# Nanobody variants against a Streptomyces GNAT family N-acetyltransferase

An isoleucine on one strand of the target, a GNAT family N-acetyltransferase from Streptomyces, lies among side chains from the nanobody's framework and all three of its binding loops (CDR1, CDR2 and CDR3). Just beyond it, the target chain turns through a short loop carrying an aspartate, a glycine and a valine.

Target sequence: MEIRKGSAADIPAIVGLFDGAMEWLVSQGRTGQWGERPWSQRPRAVAMVEEYVAKGVPWIAETDGIPVGTLTLSEGPGSYVEPAGEPERYVHLLAARHGSGAGAALLAHAVQETRRAGIPLLRVDCYAGDDGKLVAFYEANGFVRTEAFIGPDGVWPGQVLARRV

Starting nanobody sequence: QVQLQESGGGLVQPGGSLRLSCAASGFTFSDYSMSWVRQAPGEGREWVSVIQWDGDRTYYVDSVKGRFTIARDNVKNTLYLLMDSLKSDDTAVYYCAKATRPSKSGSPLYWGQGTQVTVSS

Folding the sequences together gives this model.
């Protein structure tokens, strides 16, 4: 598995990874995180991906030249979270093919990029529903819970997590 | 100044019921999503329930689905949590929490003072 710097040209692959991850979540009865409709069929979801990719640095995990995961690394959270009050890096748009190990590999890469930048703080936020399954994934990857938030739809339970790097 | 005042906690036996209230002031209540969050002794805060600004949509953590009901009265500026079939695991301080920004923007939370719920035989 190789991780490469992406660009706007990778947006179709990024959206495809979200579609695939969402299909897997739906097969598990989990529809609260990203809904049931493929992001490729939702212009607002595609526009959101475009905005994050334009403002940050997308990274693509590949196996045999095939994208298996992505994240976008930026300098701060979306408007729904307070900035840390110190220099930080922030993970957005993490998606990985189920069972690929790309999620953990991409987080390790984000830690390396944060260290290379001389920045001591890496943060992320995620859906806190499904009995905290996604929160537990980040905790297993060295992140600790900080503040909670409500997502843009007004009911999405959100959790910010932080890792000192 | 935003104020959130929880009430209605107390000591109750397993299987019992309580109604928590949160009186809100200092903001236009009907513009903001509201939530209940709880904290058991020695544990972090955990989500209980969220209700959209107009009451149209709700979220419940799986452990309370079918037992707890979140409701809001936008005329009286009051948030409620109706708790039925209480279990010892529901023992916690329950906080009313407000989205800090109005609808459609996602936001951090503003916390109330909390009210103690104790479920003990």
């Amino acid at each position: 598995m190789e991780i490469r710097k992406g660009s706007a040209a990778d947006i179709p692959a990024i959206v495809g990874l979200f579609d695939g991850a969402m299909e897997w979540l739906v097969s598990q009865g989990r529809t609260g995180q990203w809904g049931e409709r493929p992001w490729s069929q939702r212009p607002r979801a595609v526009a959101m991906v475009e905005e994050y990719v334009a403002k940050g640095v997308p990274w693509i995990a590949e196996t045999d030249g095939i994208p298996v995961g992505t994240l976008t690394l930026s300098e701060g959270p979306g408007s729904y979270v307070e900035p840390a009050g110190e220099p930080e890096r922030y993970v957005h748009l993490l998606a990985a093919r189920h069972g690929s190990g790309a999620g953990a590999a991409l987080l390790a890469h984000a830690v390396q990029e944060t260290r290379r930048a001389g920045i001591p703080l890496l943060r992320v936020d995620c859906y806190a529903g499904d009995d905290g399954k996604l929160v537990a994934f980040y905790e297993a990857n060295g992140f600790v819970r900080t503040e909670a938030f409500i997502g843009p739809d007004g009911v999405w339970p959100g959790q910010v997590l932080a890792r000192r790097v | 100044q935003v104020q959130l005042q929880e009430s209605g906690g107390g000591l109750v036996q397993p299987g019992g019921s309580l109604r928590l209230s949160c009186a809100a002031s200092g903001f236009t209540f009907s513009d903001y999503s509201m939530s209940w969050v709880r904290q058991a002794p020695g544990e972090g805060r955990e989500w209980v329930s969220v209700i959209q600004w107009d009451g149209d949509r709700t979220y419940y953590v799986d452990s309370v689905k079918g037992r707890f009901t979140i409701a809001r009265d936008n005329v009286k500026n009051t948030l409620y949590l109706l708790m039925d079939s209480l279990k010892s695991d529901d023992t916690a301080v329950y906080y009313c929490a407000k989205a800090t920004r109005p609808s459609k923007s996602g936001s951090p939370l503003y916390w109330g003072q909390g009210t103690q719920v104790t479920v003990s035989s």

All structures and binding effects here are computed predictions, with no experimental measurement behind them. Residues are numbered sequentially along each chain, not by an antibody scheme.

In the starting model, binder residues S33, W47, V50 and L109 surround that isoleucine, target I150. Each variant is compared with the reference, meaning the best design so far, beginning with the starting nanobody. Every mutation is in the binder.

## S33P

Problem: What happens when proline replaces serine at CDR1 position 33?

Solution: S33P is predicted to be strongly deleterious. Binder S33 rests against target I150 and G154 and hydrogen-bonds to the G154 backbone. With proline, the nanobody cannot be placed reliably on the target. Proline lacks the hydroxyl and restricts the backbone, and either change could be responsible.

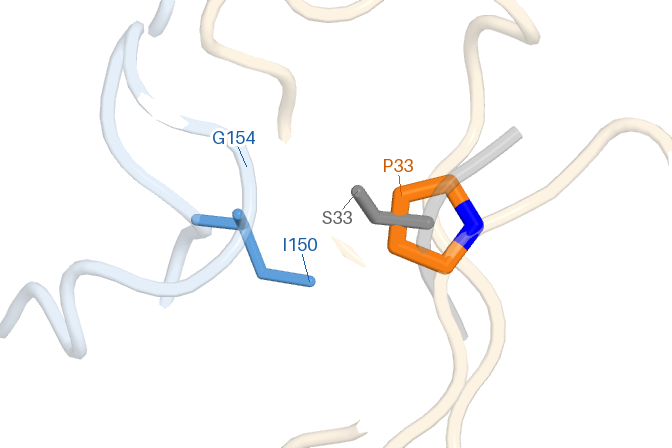
S33P beside target I150 and G154, with the old side chain in gray, the new one in orange and target residues in blue. These views use one predicted model apiece and draw its polar contacts as dashes; the description keeps to bonds found in a majority of the models.

## R101H

Problem: How does the design fare with histidine in place of arginine at CDR3 position 101?

Solution: R101H brings a large predicted loss. Binder R101 hydrogen-bonds to the backbone of target S79, while the variant yields no dependable complex. Histidine is shorter and usually uncharged, so it may be unable to reach and hold this target loop.

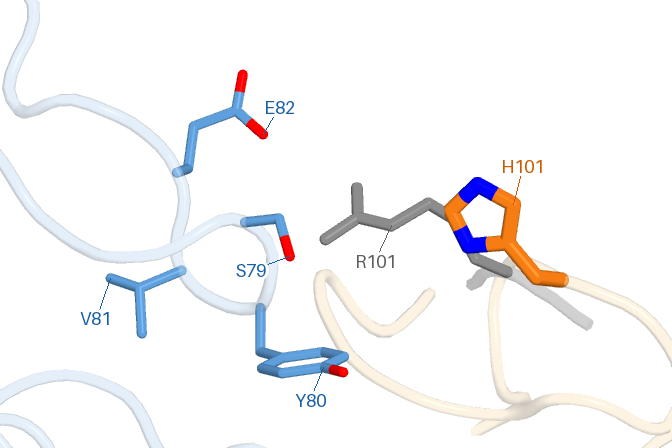
R101H with target S79, Y80, V81 and E82.

## S107R

Problem: CDR3 serine 107 becomes a long, positively charged arginine. What is the effect?

Solution: The predicted loss is large. Binder S107 pairs with target I150 through a hydrogen bond between their backbones, and the variant's binding geometry is uncertain. Arginine has the same backbone groups, which suggests that its bulk hinders the close approach this bond needs.

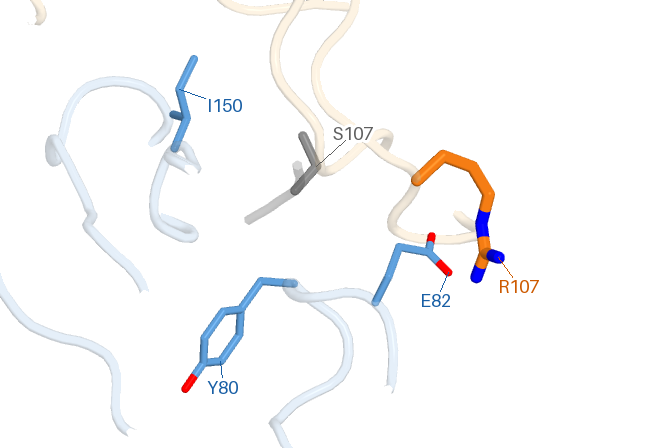
S107R laid onto the reference pose, near target Y80, E82 and I150.

## V50M

Problem: How does methionine compare with valine at CDR2 position 50?

Solution: V50M is predicted to be deleterious. Binder V50 makes nonpolar contact with target I150 and V155, but no trustworthy arrangement emerges with methionine. Both residues are hydrophobic, so the longer, more flexible shape is the likelier difficulty.

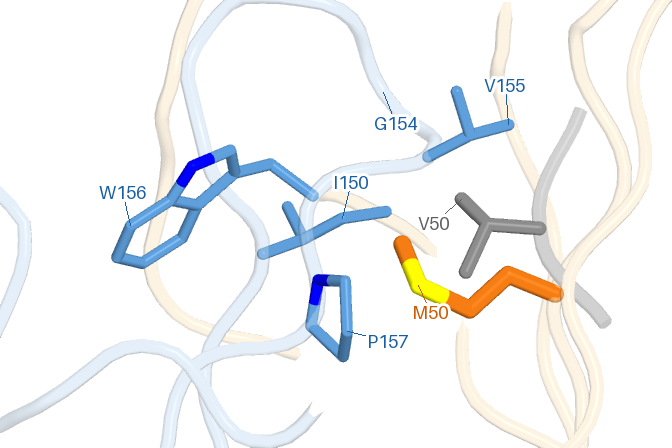
V50M beside target I150 and the stretch from G154 to P157.

## I51Q

Problem: What follows from exchanging CDR2 isoleucine 51 for polar glutamine?

Solution: I51Q gives a predicted gain and becomes the reference. Binder I51 only grazes target G154 and V155, and Q51 keeps just a faint contact with G154. These contacts do not explain the improvement.

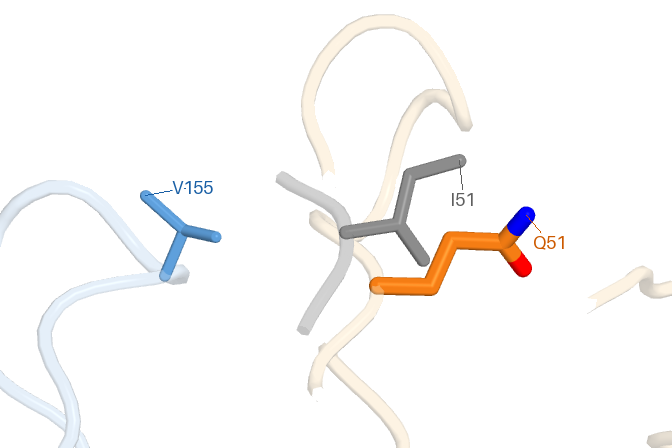
I51Q with target V155.

## S105D

Problem: Aspartate replaces serine at CDR3 position 105. How does the design respond?

Solution: S105D is predicted to be strongly deleterious. Binder S105 merely brushes target G151 and P152, yet the variant has no reliable placement. Repulsion from acidic target residues such as E82 is possible, although the light original contacts establish no cause.

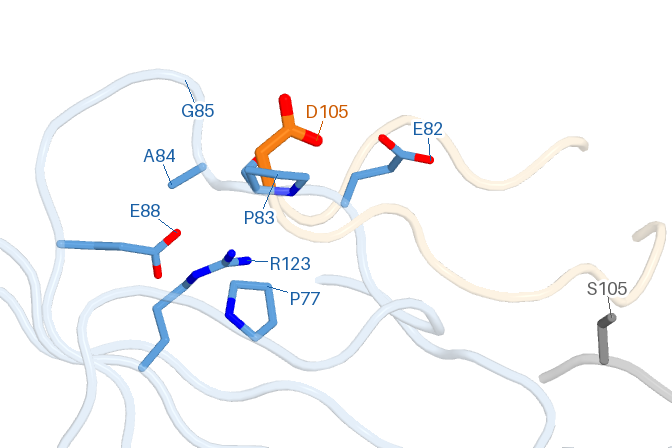
S105D laid onto the reference pose, with target residues including E82, P83, E88 and R123.

## V50I

Problem: What does isoleucine do in place of valine at CDR2 position 50?

Solution: V50I is predicted to be beneficial, and the reference now carries V50I/I51Q. Binder I50 keeps valine's contacts with target I150 and V155 and also reaches P157. Like valine, and unlike methionine, isoleucine branches at the beta carbon, next to the backbone. It probably preserves valine's fit while its extra carbon fills more of the hydrophobic patch.

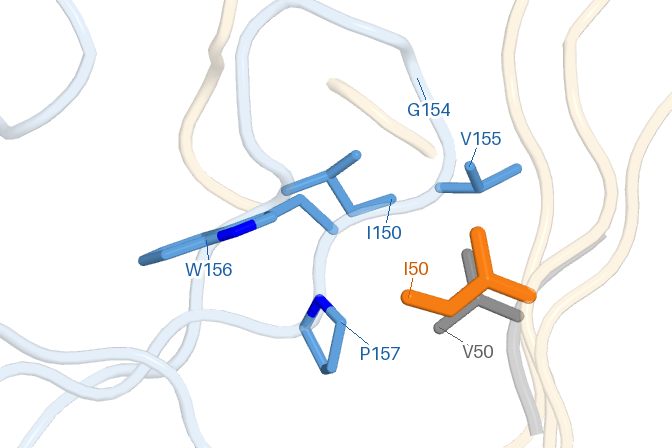
V50I among target I150, V155 and P157.

## I50L

Problem: Leucine has the same atoms as isoleucine. How does it perform at position 50?

Solution: I50L produces a large predicted loss. The contacts of binder I50 with target I150, V155 and P157 give way to an uncertain complex. Leucine branches one carbon farther out, which suggests that shape matters here even when size and hydrophobicity are matched.

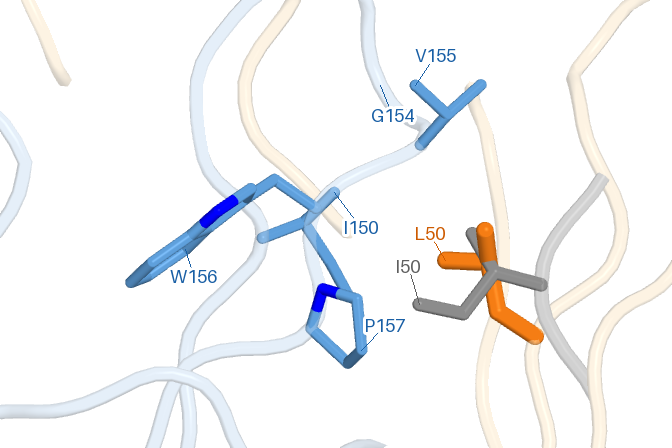
I50L with target I150 and residues G154 to P157.

## S35E

Problem: What is the result of changing CDR1 serine 35 to glutamate?

Solution: The mutation is predicted to be strongly deleterious. Binder S35 lies just within reach of target I150, and the variant cannot be positioned with confidence. A larger, charged side chain may crowd this nonpolar region and lose contact with water without gaining a partner.

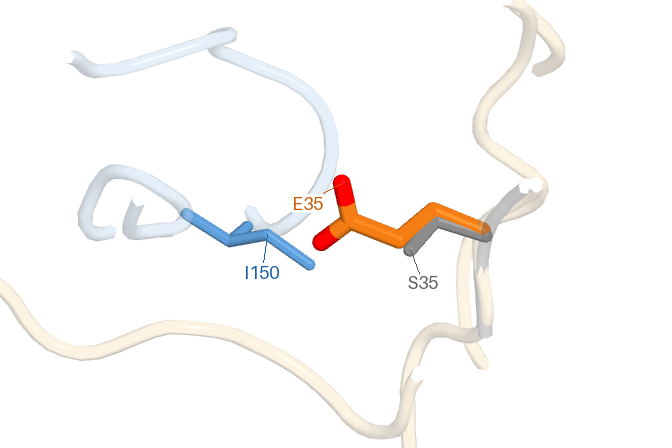
S35E laid onto the reference pose beside target I150.

## G106I

Problem: CDR3 glycine 106 becomes isoleucine. How does this variant compare?

Solution: A large loss is predicted. Binder G106 lightly contacts target Y80, I150, G151 and P152. Binder I106 instead forms a backbone-to-backbone hydrogen bond with target S79, while binder R101 loses its own bond to S79. The added bulk may rearrange CDR3, at a cost that the new bond does not repay.

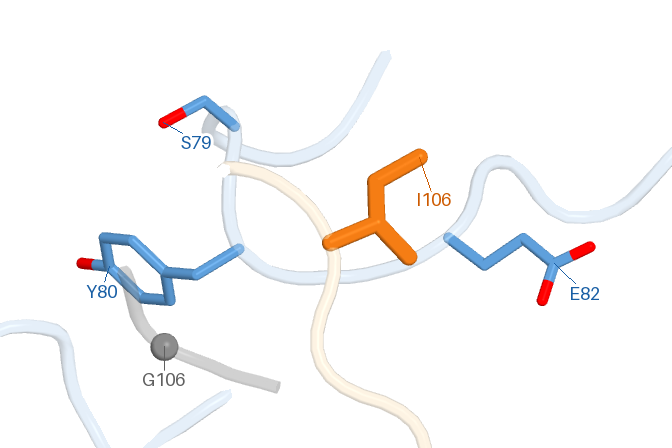
G106I near target S79, Y80 and E82, with the reference binder laid onto the variant's pose.

## Q52S

Problem: What happens when CDR2 glutamine 52 is shortened to serine?

Solution: Q52S is predicted to be deleterious. Binder Q52 hydrogen-bonds to the backbone of target D153 and lies against V155, whereas serine only skims target G154 and V155. Binder W53 also loses its packing against target D153 and G154, and binder R57 trades its salt bridge with D153 for a bond to that residue's backbone. Serine is probably too short to hold this target loop in the same way.

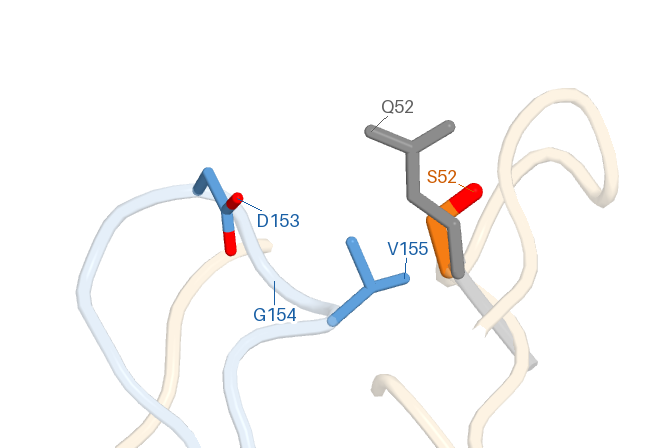
Q52S beside target D153, G154 and V155.

## Q51P

Problem: How does proline compare with glutamine at CDR2 position 51?

Solution: Q51P leads to a large predicted loss. Binder Q51 has only glancing contact with target G154 and V155 in the reference, but proline leaves the complex poorly defined. Isoleucine and glutamine both have a backbone NH that proline lacks, so this position may matter mainly in supporting the shape of CDR2.

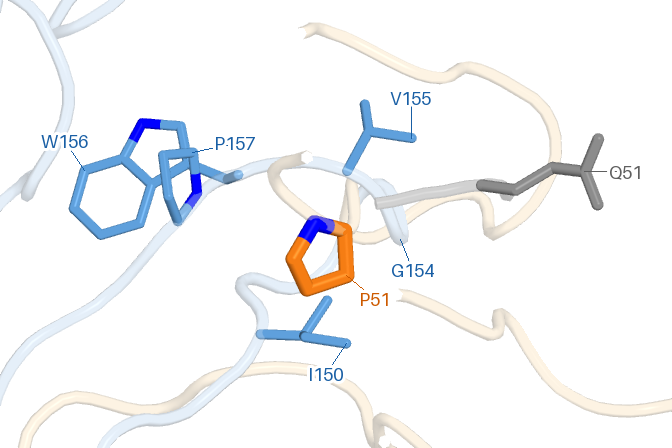
Q51P laid onto the reference pose, with target I150 and G154 to P157.

## I50M

Problem: What does methionine do at position 50 when the reference carries V50I/I51Q?

Solution: I50M is predicted to be strongly deleterious. Binder I50 fits against target I150, V155 and P157, and methionine again gives no dependable placement. Together, the valine, isoleucine, leucine and methionine results point to a preference for beta branching.

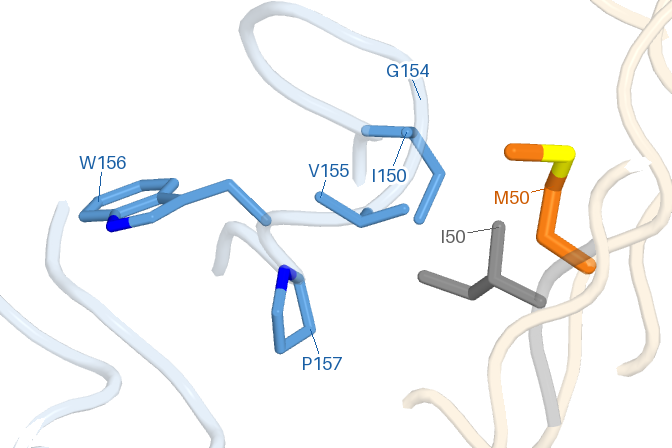
I50M near target I150, V155 and P157.

## R57K

Problem: Lysine replaces arginine at CDR2 position 57. What does the exchange do?

Solution: R57K results in a predicted loss. Lysine keeps arginine's contact with target V155 but loses the salt bridge to target D153. Elsewhere, binder D62 meets target D130 and escapes the like charge of target D131, and binder W111 meets target A148. These shifts apparently do not compensate, and arginine's longer reach and broad charged group may suit D153 better.

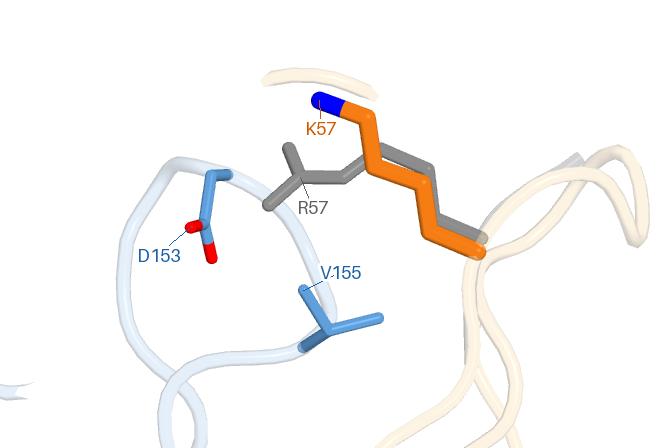
R57K with target D153 and V155.

## S33G

Problem: What is the effect of removing the side chain at CDR1 position 33?

Solution: S33G carries a large predicted loss. In the reference, binder S33 sits against target G154 and hydrogen-bonds to its backbone. With glycine, the binding arrangement is unresolved, plausibly because the hydroxyl is gone and the backbone is looser.

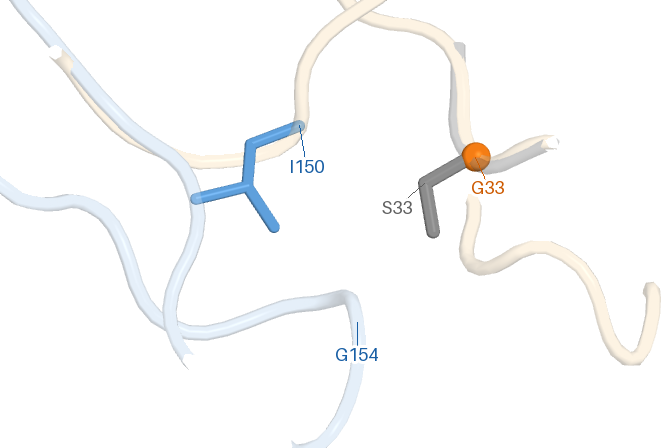
S33G laid onto the reference pose beside target I150 and G154.

## S33N

Problem: How does asparagine, another polar residue, fare at position 33?

Solution: S33N is predicted to be deleterious. Asparagine keeps serine's contact and hydrogen bond with target G154. However, binder Q52 loses its bond to target D153, and binder W53 no longer rests on D153 and G154. Binder L109 and W111 gain contacts with target F149 and A148, respectively. The larger side chain may nudge the target loop away from CDR2.

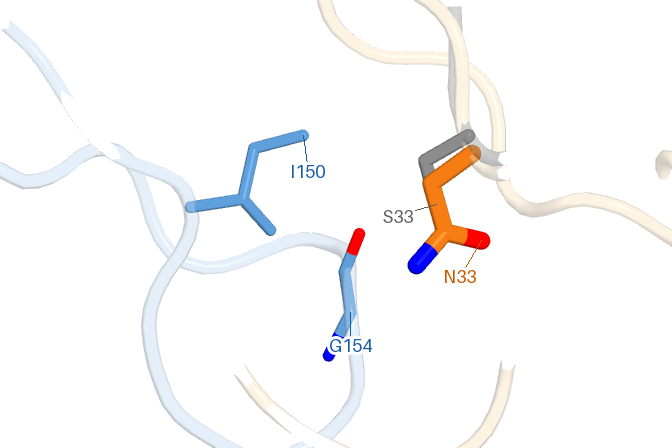
S33N with target I150 and G154.

## S33T

Problem: Threonine adds a methyl group to serine. What follows at position 33?

Solution: The outcome is a predicted loss. Binder T33 leans on target I150 and gives up serine's bond to target G154. Binder Q52, W53, L109 and W111 change contacts as they do with S33N, and binder R57 gains a bond to the backbone of target D153. All the substitutions here suggest that the position needs both small size and a well-placed hydrogen-bond donor.

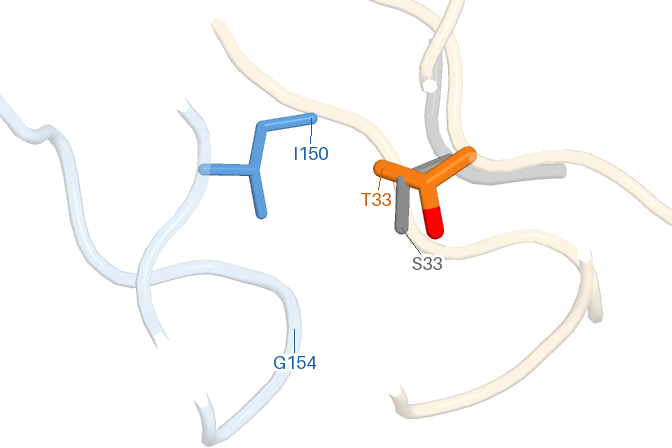
S33T beside target I150 and G154.

## S107G

Problem: What happens when CDR3 serine 107 becomes glycine?

Solution: S107G is predicted to be beneficial and is carried forward. Glycine retains the hydrogen bond between its backbone and that of target I150. Binder R101 gains a salt bridge with target E82, and binder K104 comes to rest against target D153. Removing the side chain may give CDR3 room or freedom to settle, which also fits the predicted loss with bulky arginine.

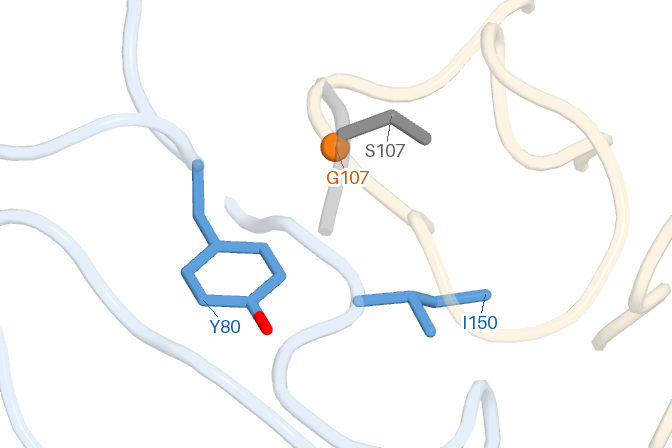
S107G with target Y80 and I150.

## V50I/I51Q/S107G

The best design overall carries V50I/I51Q/S107G. It shows a large predicted gain over the starting nanobody, and its interface is modelled with confidence.

Final nanobody sequence: QVQLQESGGGLVQPGGSLRLSCAASGFTFSDYSMSWVRQAPGEGREWVSIQQWDGDRTYYVDSVKGRFTIARDNVKNTLYLLMDSLKSDDTAVYYCAKATRPSKSGGPLYWGQGTQVTVSS

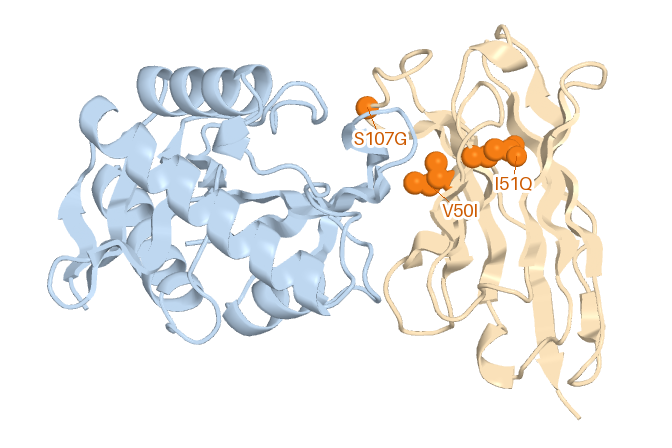
The whole final complex, with the target in pale blue, the binder in pale orange and the V50I/I51Q/S107G changes as orange spheres.

## What this target wants from a binder

The predictions favor a closely fitted hydrophobic surface over target I150, V155 and P157. Binder position 50 does best with a beta-branched side chain, isoleucine ahead of valine. Binder W47, Y59 and L109 supply the surrounding packing, although no variant tests them.

Around that center, the models favor polar contacts with the right reach. Binder S33 bonds to the backbone of target G154, binder Q52 to the backbone of target D153, and binder R57 pairs with the charge of D153. In CDR3, R101 engages target S79 and E82, and glycine is preferred at binder positions 106 and 107, where the latter's backbone pairs with target I150. Glutamine is favored at binder position 51 for reasons the contacts leave open.

The predictions argue against leucine or methionine at binder position 50, proline at 33 or 51, the acidic mutations S35E and S105D, bulky residues at 106 or 107, and the shorter replacements tried at 52, 57 and 101. At position 33, even glycine, asparagine and threonine fall short of serine.